Mutating a nanobody against a Mesorhizobium DUF3606 protein

The target is a DUF3606 domain-containing protein from an unclassified Mesorhizobium, and the sequence used may be one domain of it. The site combines a largely hydrophobic helical surface, edged with charged residues, and an extended stretch near the N-terminus.

Target sequence: MQGKKTASGDLPYDVLEFAAKHGLTAKAAEVVLTINGPSKHRCDAAAVAFQDALRQRAQRRPSSLSKPTD

Starting nanobody (VHH) sequence: DVQLVESGGGLVQPGGSLRLSCAASGRTSGIIATGWFRQAPGKEREFVVAILDDGTIYDAVSLEGRFTISRDNAKNTVYLQINSLRPEDTAVYYCASIARLRSGSVGERRVIIYWGQGTLVTVSS

In silico complex, binder last:
Amino acid sequence: MQGKKTASGDLPYDVLEFAAKHGLTAKAAEVVLTINGPSKHRCDAAAVAFQDALRQRAQRRPSSLSKPTD
Amino acid sequence: DVQLVESGGGLVQPGGSLRLSCAASGRTSGIIATGWFRQAPGKEREFVVAILDDGTIYDAVSLEGRFTISRDNAKNTVYLQINSLRPEDTAVYYCASIARLRSGSVGERRVIIYWGQGTLVTVSS
Repeated sequence: MQGKKTASGDLPYDVLEFAAKHGLTAKAAEVVLTINGPSKHRCDAAAVAFQDALRQRAQRRPSSLSKPTD
Repeated sequence: DVQLVESGGGLVQPGGSLRLSCAASGRTSGIIATGWFRQAPGKEREFVVAILDDGTIYDAVSLEGRFTISRDNAKNTVYLQINSLRPEDTAVYYCASIARLRSGSVGERRVIIYWGQGTLVTVSS
């Protein structure tokens, strides 16, 4: 079967409003809203979890990622 | 449009590892994130992990770090490494890309999710 596409539905938040609410970049906020909408509750929960993960990674900042070859 | 082709699924033993691939072609310049969803029999499709175009990783909390996403920009390919496989990981895994489109309506920016056809992972002895 060939791949298919879906348009995102109405987002439960304005992208910039959601970004400001959760301290995310506009692009990250758009991704979270797209994946988790249309529920505001699911989007908020996902954003909180994402920010926690970003914080954990920032705390463990290795000098860089394991050496990619390119 | 973007075409996504998954590969790498199959039958694996519990405790094993598997790497899925997702090769993208077509108009890939608008992609802001690529990632993986899965759908187990009788369940709704669930988000697994995505990598944003700046390299930021967004993963579902419940997966306990067993799922690692990476990207090879030279090949336009995203990988999902699945370690310590369990029977509950049995599912069809779908690659998906989130792409920003030019607005078809005044003042609107919207995204489209492109989906691959899915690759089946079965974890069984």

Residues are numbered sequentially along each chain, not by an antibody scheme. Every complex described here is a computed model, and every outcome is a prediction rather than a measurement.

At the start, the binder's CDR1 and CDR2 loops lie against the helices, around target V31, I35 and F50. CDR3 touches target E30 and T34 and runs alongside target K4 to S8. Each design is made from the best one so far, called the incumbent, and compared with it.

Q: Binder Y58, in CDR2, rests against target V32, I35 and F50 and hydrogen-bonds to N36. What does Y58K do?

A: It brings a large predicted loss, and the starting design remains the incumbent. The model finds no reliable way to dock the variant. Lysine probably fits badly because it replaces a flat ring with a flexible, charged chain in mostly nonpolar surroundings.

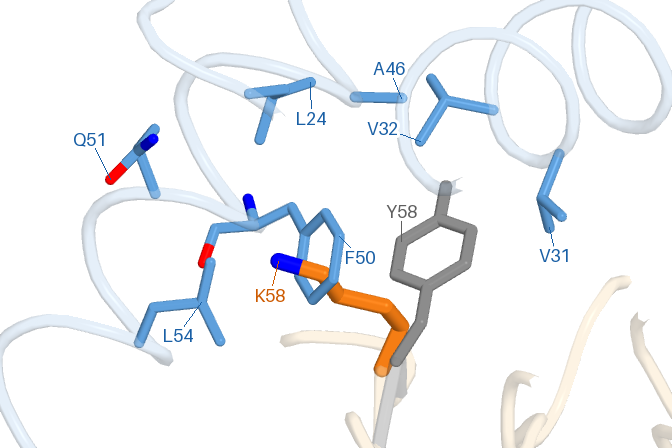
Y58K is laid onto the earlier pose near target V32 and F50, with the old side chain gray, the new one orange and target residues blue. Throughout, dashed lines are the polar contacts of just the one model drawn; the text goes by what most predictions agree on, which may be fewer bonds.

Q: Y58H puts a smaller ring in the same spot, beside target V32, I35, N36 and F50. How does it compare?

A: Predicted affinity is about the same, so the incumbent stays. H58 keeps the hydrogen bond to target N36 and touches A46 and F50. An aromatic ring bearing a polar group seems able to do tyrosine's job.

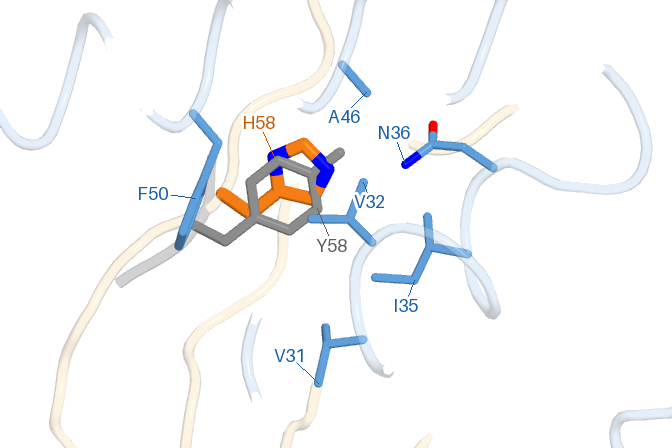
Y58H is shown with target I35, N36, A46 and F50.

Q: In CDR3, binder I113 pairs its backbone with that of target T6 and leans on T34. What follows from I113Y?

A: The design is a better predicted binder and becomes the incumbent. Y113 keeps both contacts, reaches target S8 and hydrogen-bonds to the backbone of T34. It likely helps by bridging the N-terminal stretch and the helix.

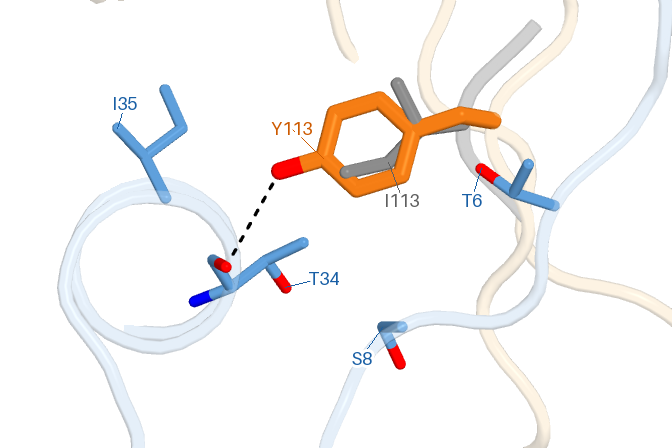
I113Y is shown with target T6, S8, T34 and I35.

Q: Binder T56, in CDR2, touches target F50, while binder R100, in CDR3, forms a salt bridge with target E30. How does T56I+R100K fare?

A: Predicted affinity is higher, and both mutations are carried forward. I56 still meets target F50, and K100 keeps the salt bridge while also packing against E30. Isoleucine may be a better nonpolar partner for the phenyl ring, but the two contributions cannot be separated.

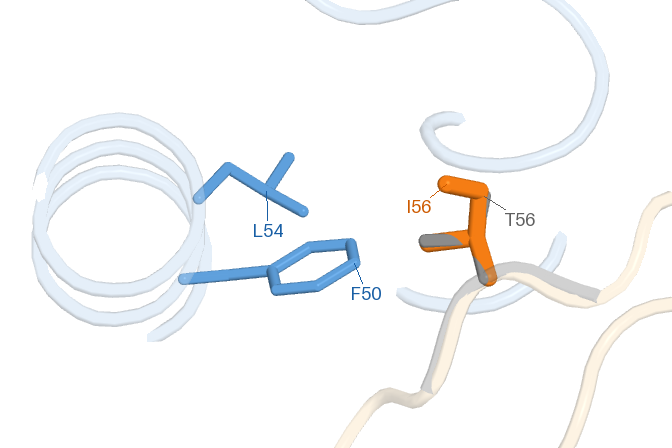
T56I is shown beside target F50 and L54.

Q: Y58M offers an uncharged, flexible chain in place of the ring that contacts target V32, I35, N36 and F50. What happens?

A: The design is predicted to bind much worse, and its placement on the target is uncertain. Since histidine is tolerated and methionine is not, hydrophobicity alone appears insufficient. The position probably needs a ring, a hydrogen bond to target N36, or both.

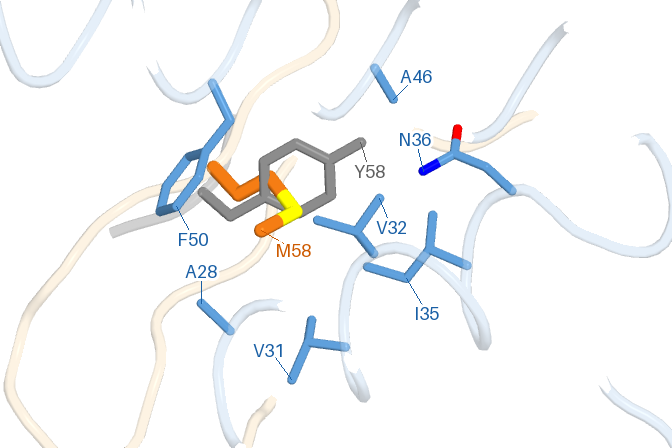
Y58M is shown among target V32, I35, N36 and F50.

Q: In CDR2, binder L52 sits against target A28 and V31, and the backbone of binder I57 hydrogen-bonds to target R57. What is the effect of L52K+I57A?

A: Predicted affinity is far lower, and no trustworthy complex emerges. A charge on the nonpolar patch at target A28 and V31 is a plausible cause, although trimming binder I57 could also unsettle the loop.

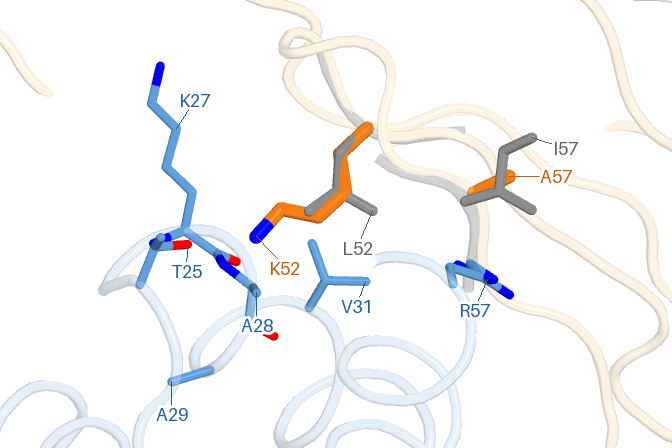
L52K+I57A is laid onto the earlier pose near target A28, V31 and R57.

Q: Binder I98, in CDR3, nestles against target T34 and I35. How does the bulkier I98F compare?

A: It is a much poorer predicted binder. F98 touches the same residues, but the nanobody shifts. Binder I32 and A33 leave target V31, and binder D1 loses its salt bridge to target K5, though binder R109 gains contact with target L11. The ring may be too large to fit without displacing its neighbors.

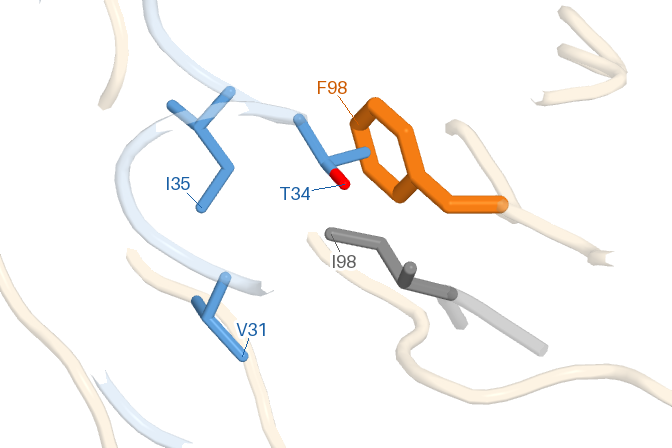
I98F is shown with target V31, T34 and I35.

Q: Binder K100 pairs with target E30, and binder Y113 hydrogen-bonds to the backbone at target T6 and T34. What does K100R+Y113M do?

A: The result is a predicted loss. R100 retains the salt bridge, but M113 only rests on target T34. Its backbone bond to T6 disappears, as does the backbone pairing of binder V111 with target S8. A looser hold on the N-terminal stretch may be responsible, though this pair alone cannot assign the blame.

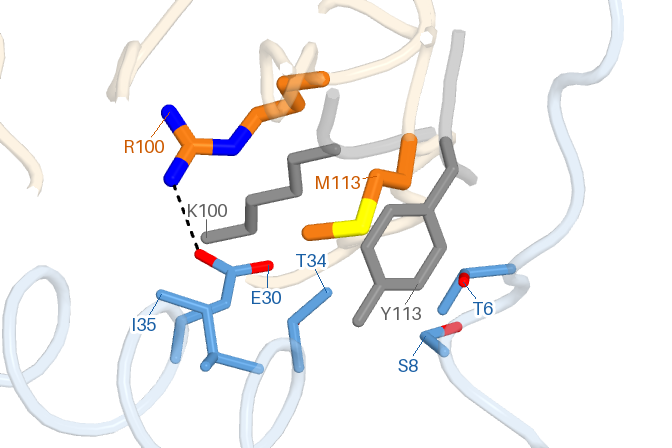
K100R+Y113M is shown with target T6, S8, E30 and T34.

Q: L52I moves the branch point of the binder side chain that touches target A28 and V31. What is the outcome?

A: Predicted binding is essentially unchanged, and the incumbent keeps leucine. I52 contacts target A28 but no longer V31. The patch seems to accept either aliphatic shape.

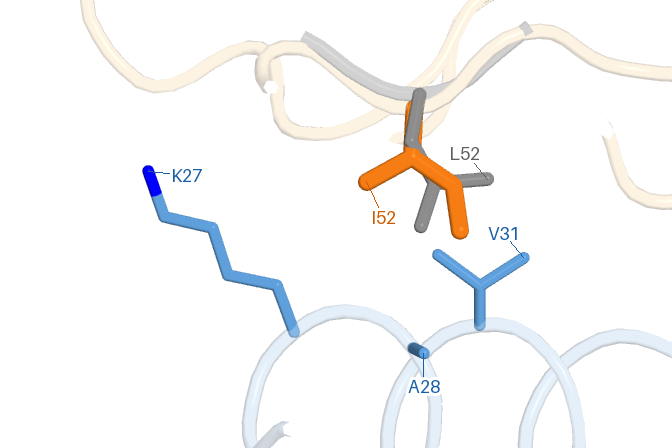
L52I is shown beside target K27, A28 and V31.

Q: Binder L52 lies on target A28 and V31, while binder R109, in CDR3, only grazes target E30. How does L52W+R109Y fare?

A: The predicted loss is large, and the variant cannot be placed with confidence. Tryptophan may be too big to lie against the helix, but an effect of R109Y cannot be excluded.

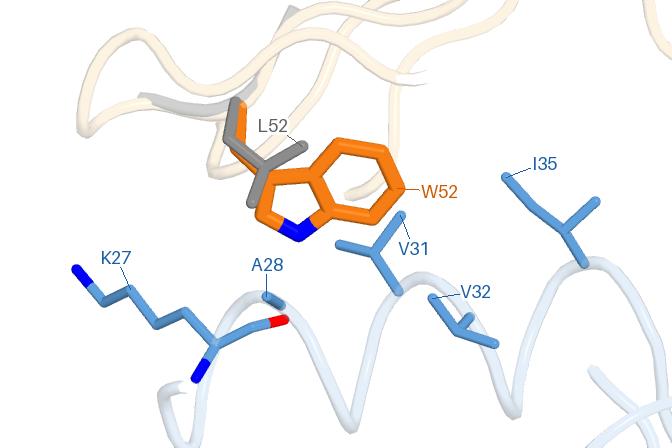
L52W is laid onto the earlier pose near target K27, A28 and V31.

Q: Binder I98 contacts target T34 and I35. Binder V111, also in CDR3, pairs backbones with target S8 and touches S8 and E30. What comes of I98L+V111T?

A: The design is predicted to bind about as well as the incumbent and is not adopted. L98 meets target V31 and T34, while T111 keeps the S8 pairing and hydrogen-bonds to E30. Both mutations preserve size and may simply be tolerated, or their effects may cancel.

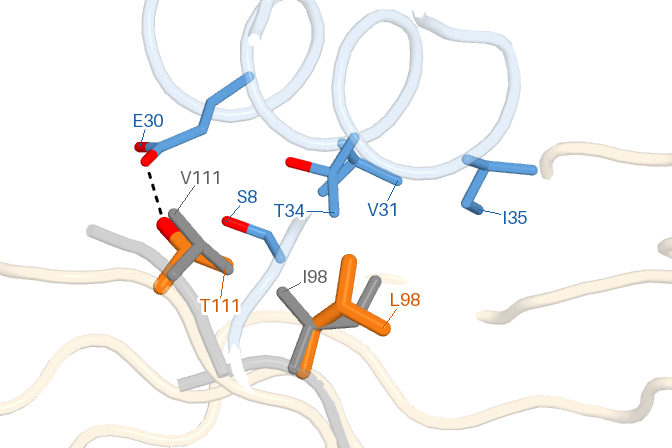
I98L+V111T is shown with target S8, E30, V31 and T34.

Q: L52K+Y113W replaces the leucine on target A28 and V31 and the tyrosine bonded to target T6 and T34. What happens?

A: This is a far poorer predicted binder, with no dependable docking arrangement. Both designs containing L52K behave this way, which casts suspicion on the lysine, although neither tests it alone.

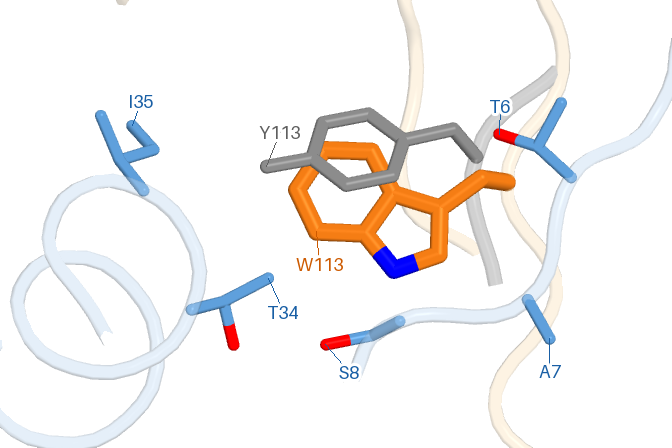
Y113W is laid onto the earlier pose near target T6, S8 and T34.

Q: Binder I98 touches target T34 and I35, and binder Y113 links target T6 and T34. How does I98L+Y113W compare?

A: Predicted affinity is lower. L98 again meets target V31 and T34. W113 keeps the T6 pairing and lies against T34 and I35, but lacks the hydrogen bond to the T34 backbone. Because I98L appeared in a neutral design, tryptophan is the likelier cause.

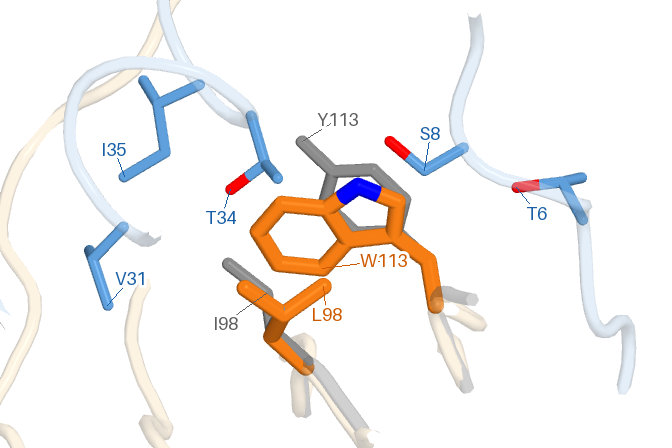
I98L+Y113W is shown with target T6, V31, T34 and I35.

Q: What does Y113M do on its own, replacing the tyrosine that bonds to target T6 and T34?

A: It is predicted to bind worse. M113 retains the backbone pairing with target T6 and still touches T34, but cannot donate tyrosine's side-chain hydrogen bond. This supports a role for the hydroxyl and suggests that Y113M could account for the loss with K100R+Y113M.

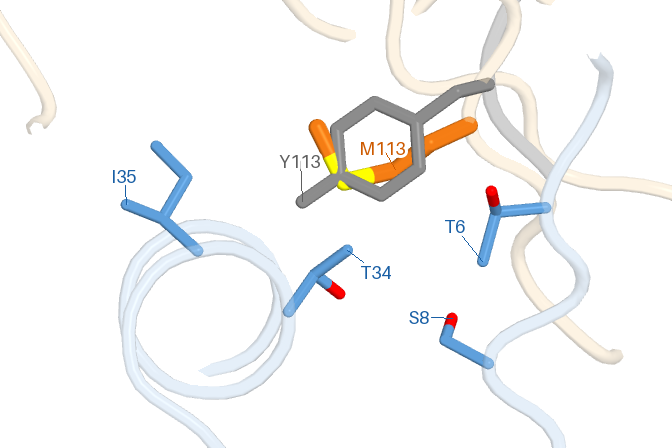
Y113M is shown near target T6, S8, T34 and I35.

Q: Binder L52 contacts target A28 and V31, and binder V111 sits against target S8 and E30. What follows from L52I+V111N?

A: It gives a large predicted gain and becomes the incumbent. I52 touches target K27, A28 and V31. N111 keeps the S8 pairing and hydrogen-bonds to both E30 and T34. Nearby, binder R109 pairs backbones with target L11, and binder R110 bonds to the target's S8 backbone and forms a salt bridge with D10.

L52I alone was neutral, so V111N probably drives the gain, perhaps by securing the loop where its neighbors can engage. Threonine at this position hydrogen-bonded to target E30 but not T34, which may explain why that design showed no such benefit.

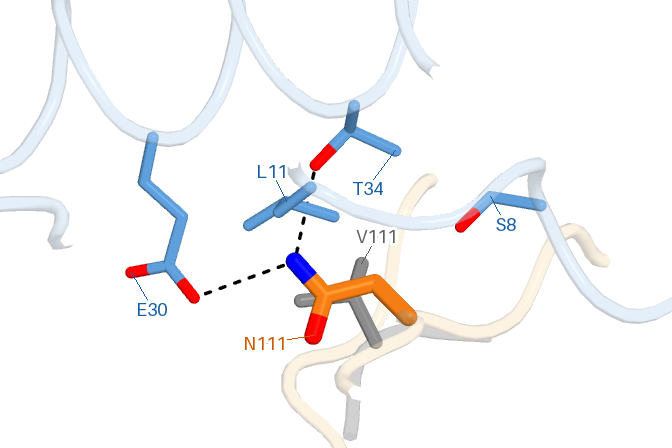
V111N is shown with target S8, L11, E30 and T34.

Q: Binder N111 now hydrogen-bonds to target S8, E30 and T34. How does N111L, similar in size but nonpolar, fare?

A: Predicted affinity is much lower. L111 keeps the backbone bonds to target S8 and touches L11, but the bonds to E30 and T34 vanish, along with those just gained by binder R109 and R110. The amide's polarity therefore seems to matter more than its bulk.

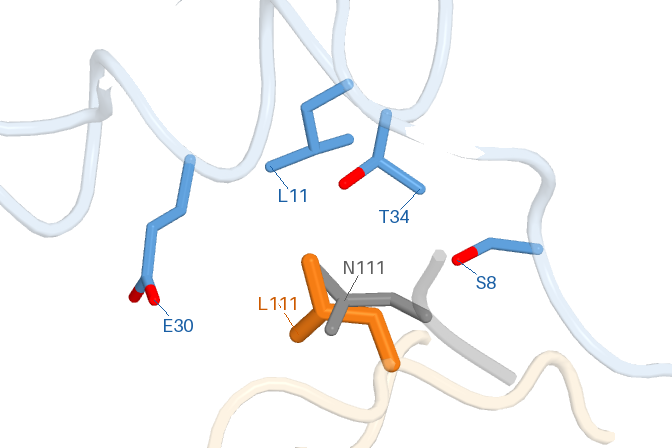
N111L is shown among target S8, L11, E30 and T34.

Q: Binder I98 rests on target T34 and I35, and binder Y114, in CDR3, lies against target K5. What is the effect of I98Q+Y114E?

A: The design is predicted to bind far worse, and the model settles on no convincing complex. Glutamate might in principle pair with target K5, but losing the ring, placing a polar group against target I35, or both may cost more.

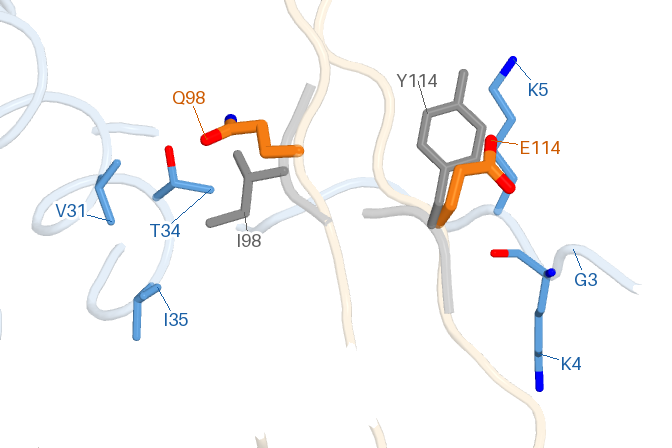
I98Q+Y114E is laid onto the earlier pose near target K5, T34 and I35.

Q: N111G removes the binder side chain that bonds to target E30 and T34. What happens?

A: The design is a poorer predicted binder. G111 keeps only a backbone hydrogen bond to target S8. Binder K100 lets go of target E30, while binder L101 picks up target L11 and E30. Losing the amide likely explains the drop, which may be milder than with leucine because glycine leaves room to rearrange.

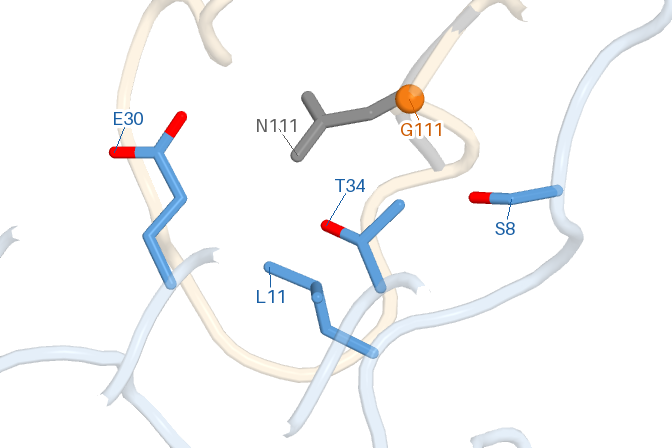
N111G is shown near target S8, L11, E30 and T34.

Q: Binder Y113 spans target T6, S8 and T34. What does Y113R, with its long, charged hydrogen-bond donor, do?

A: It causes a large predicted loss. R113 makes no lasting contact with the target, and the nanobody shifts, breaking the salt bridge from binder D1 to target K5 and the pairing of binder R109 with target L11. A donor alone seems inadequate without tyrosine's ring to position it.

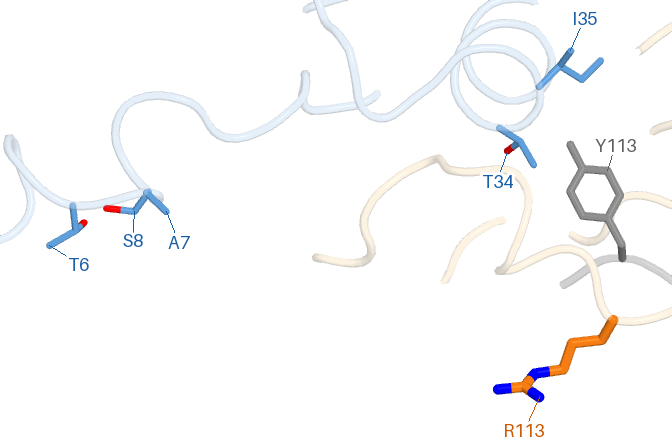
Y113R is shown with target T6, S8, T34 and I35.

The best design overall carries L52I+T56I+R100K+V111N+I113Y. It is predicted to bind far better than the start, and its interface is modelled with confidence.

Final sequence: DVQLVESGGGLVQPGGSLRLSCAASGRTSGIIATGWFRQAPGKEREFVVAIIDDGIIYDAVSLEGRFTISRDNAKNTVYLQINSLRPEDTAVYYCASIAKLRSGSVGERRNIYYWGQGTLVTVSS

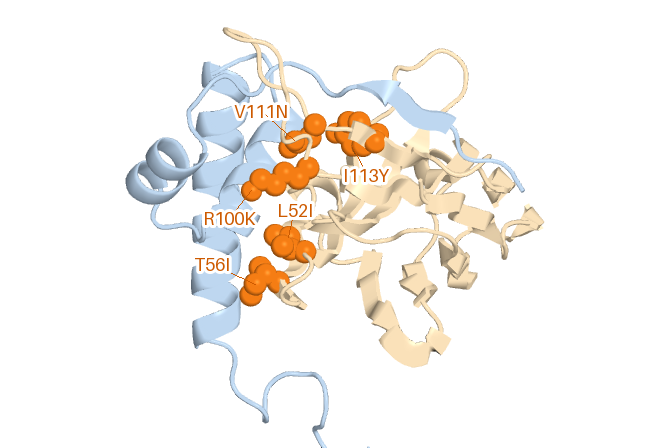
The final complex is shown with the target pale blue, the binder pale orange and the side chains that differ from the start as orange spheres.

The predictions favor a binder whose CDR3 pairs backbones with the target's N-terminal stretch while its side chains hydrogen-bond to the neighboring helix. Asparagine suits binder position 111, where it reaches target E30 and T34, and tyrosine suits 113, where it touches target S8 and bonds to the T34 backbone.

On the helical surface, they favor a ring at binder position 58 that can hydrogen-bond to target N36, either tyrosine or histidine, and medium-sized aliphatic residues at binder positions 52 and 98. Binder I56 against target F50 and binder K100 against target E30 are supported as a pair.

The predictions argue against lysine or methionine at binder position 58, phenylalanine at 98, leucine or glycine at 111, and methionine or arginine at 113. With less certainty, because the evidence comes from paired mutations, they also disfavor lysine or tryptophan at 52, tryptophan at 113, and glutamine at 98 together with glutamate at 114.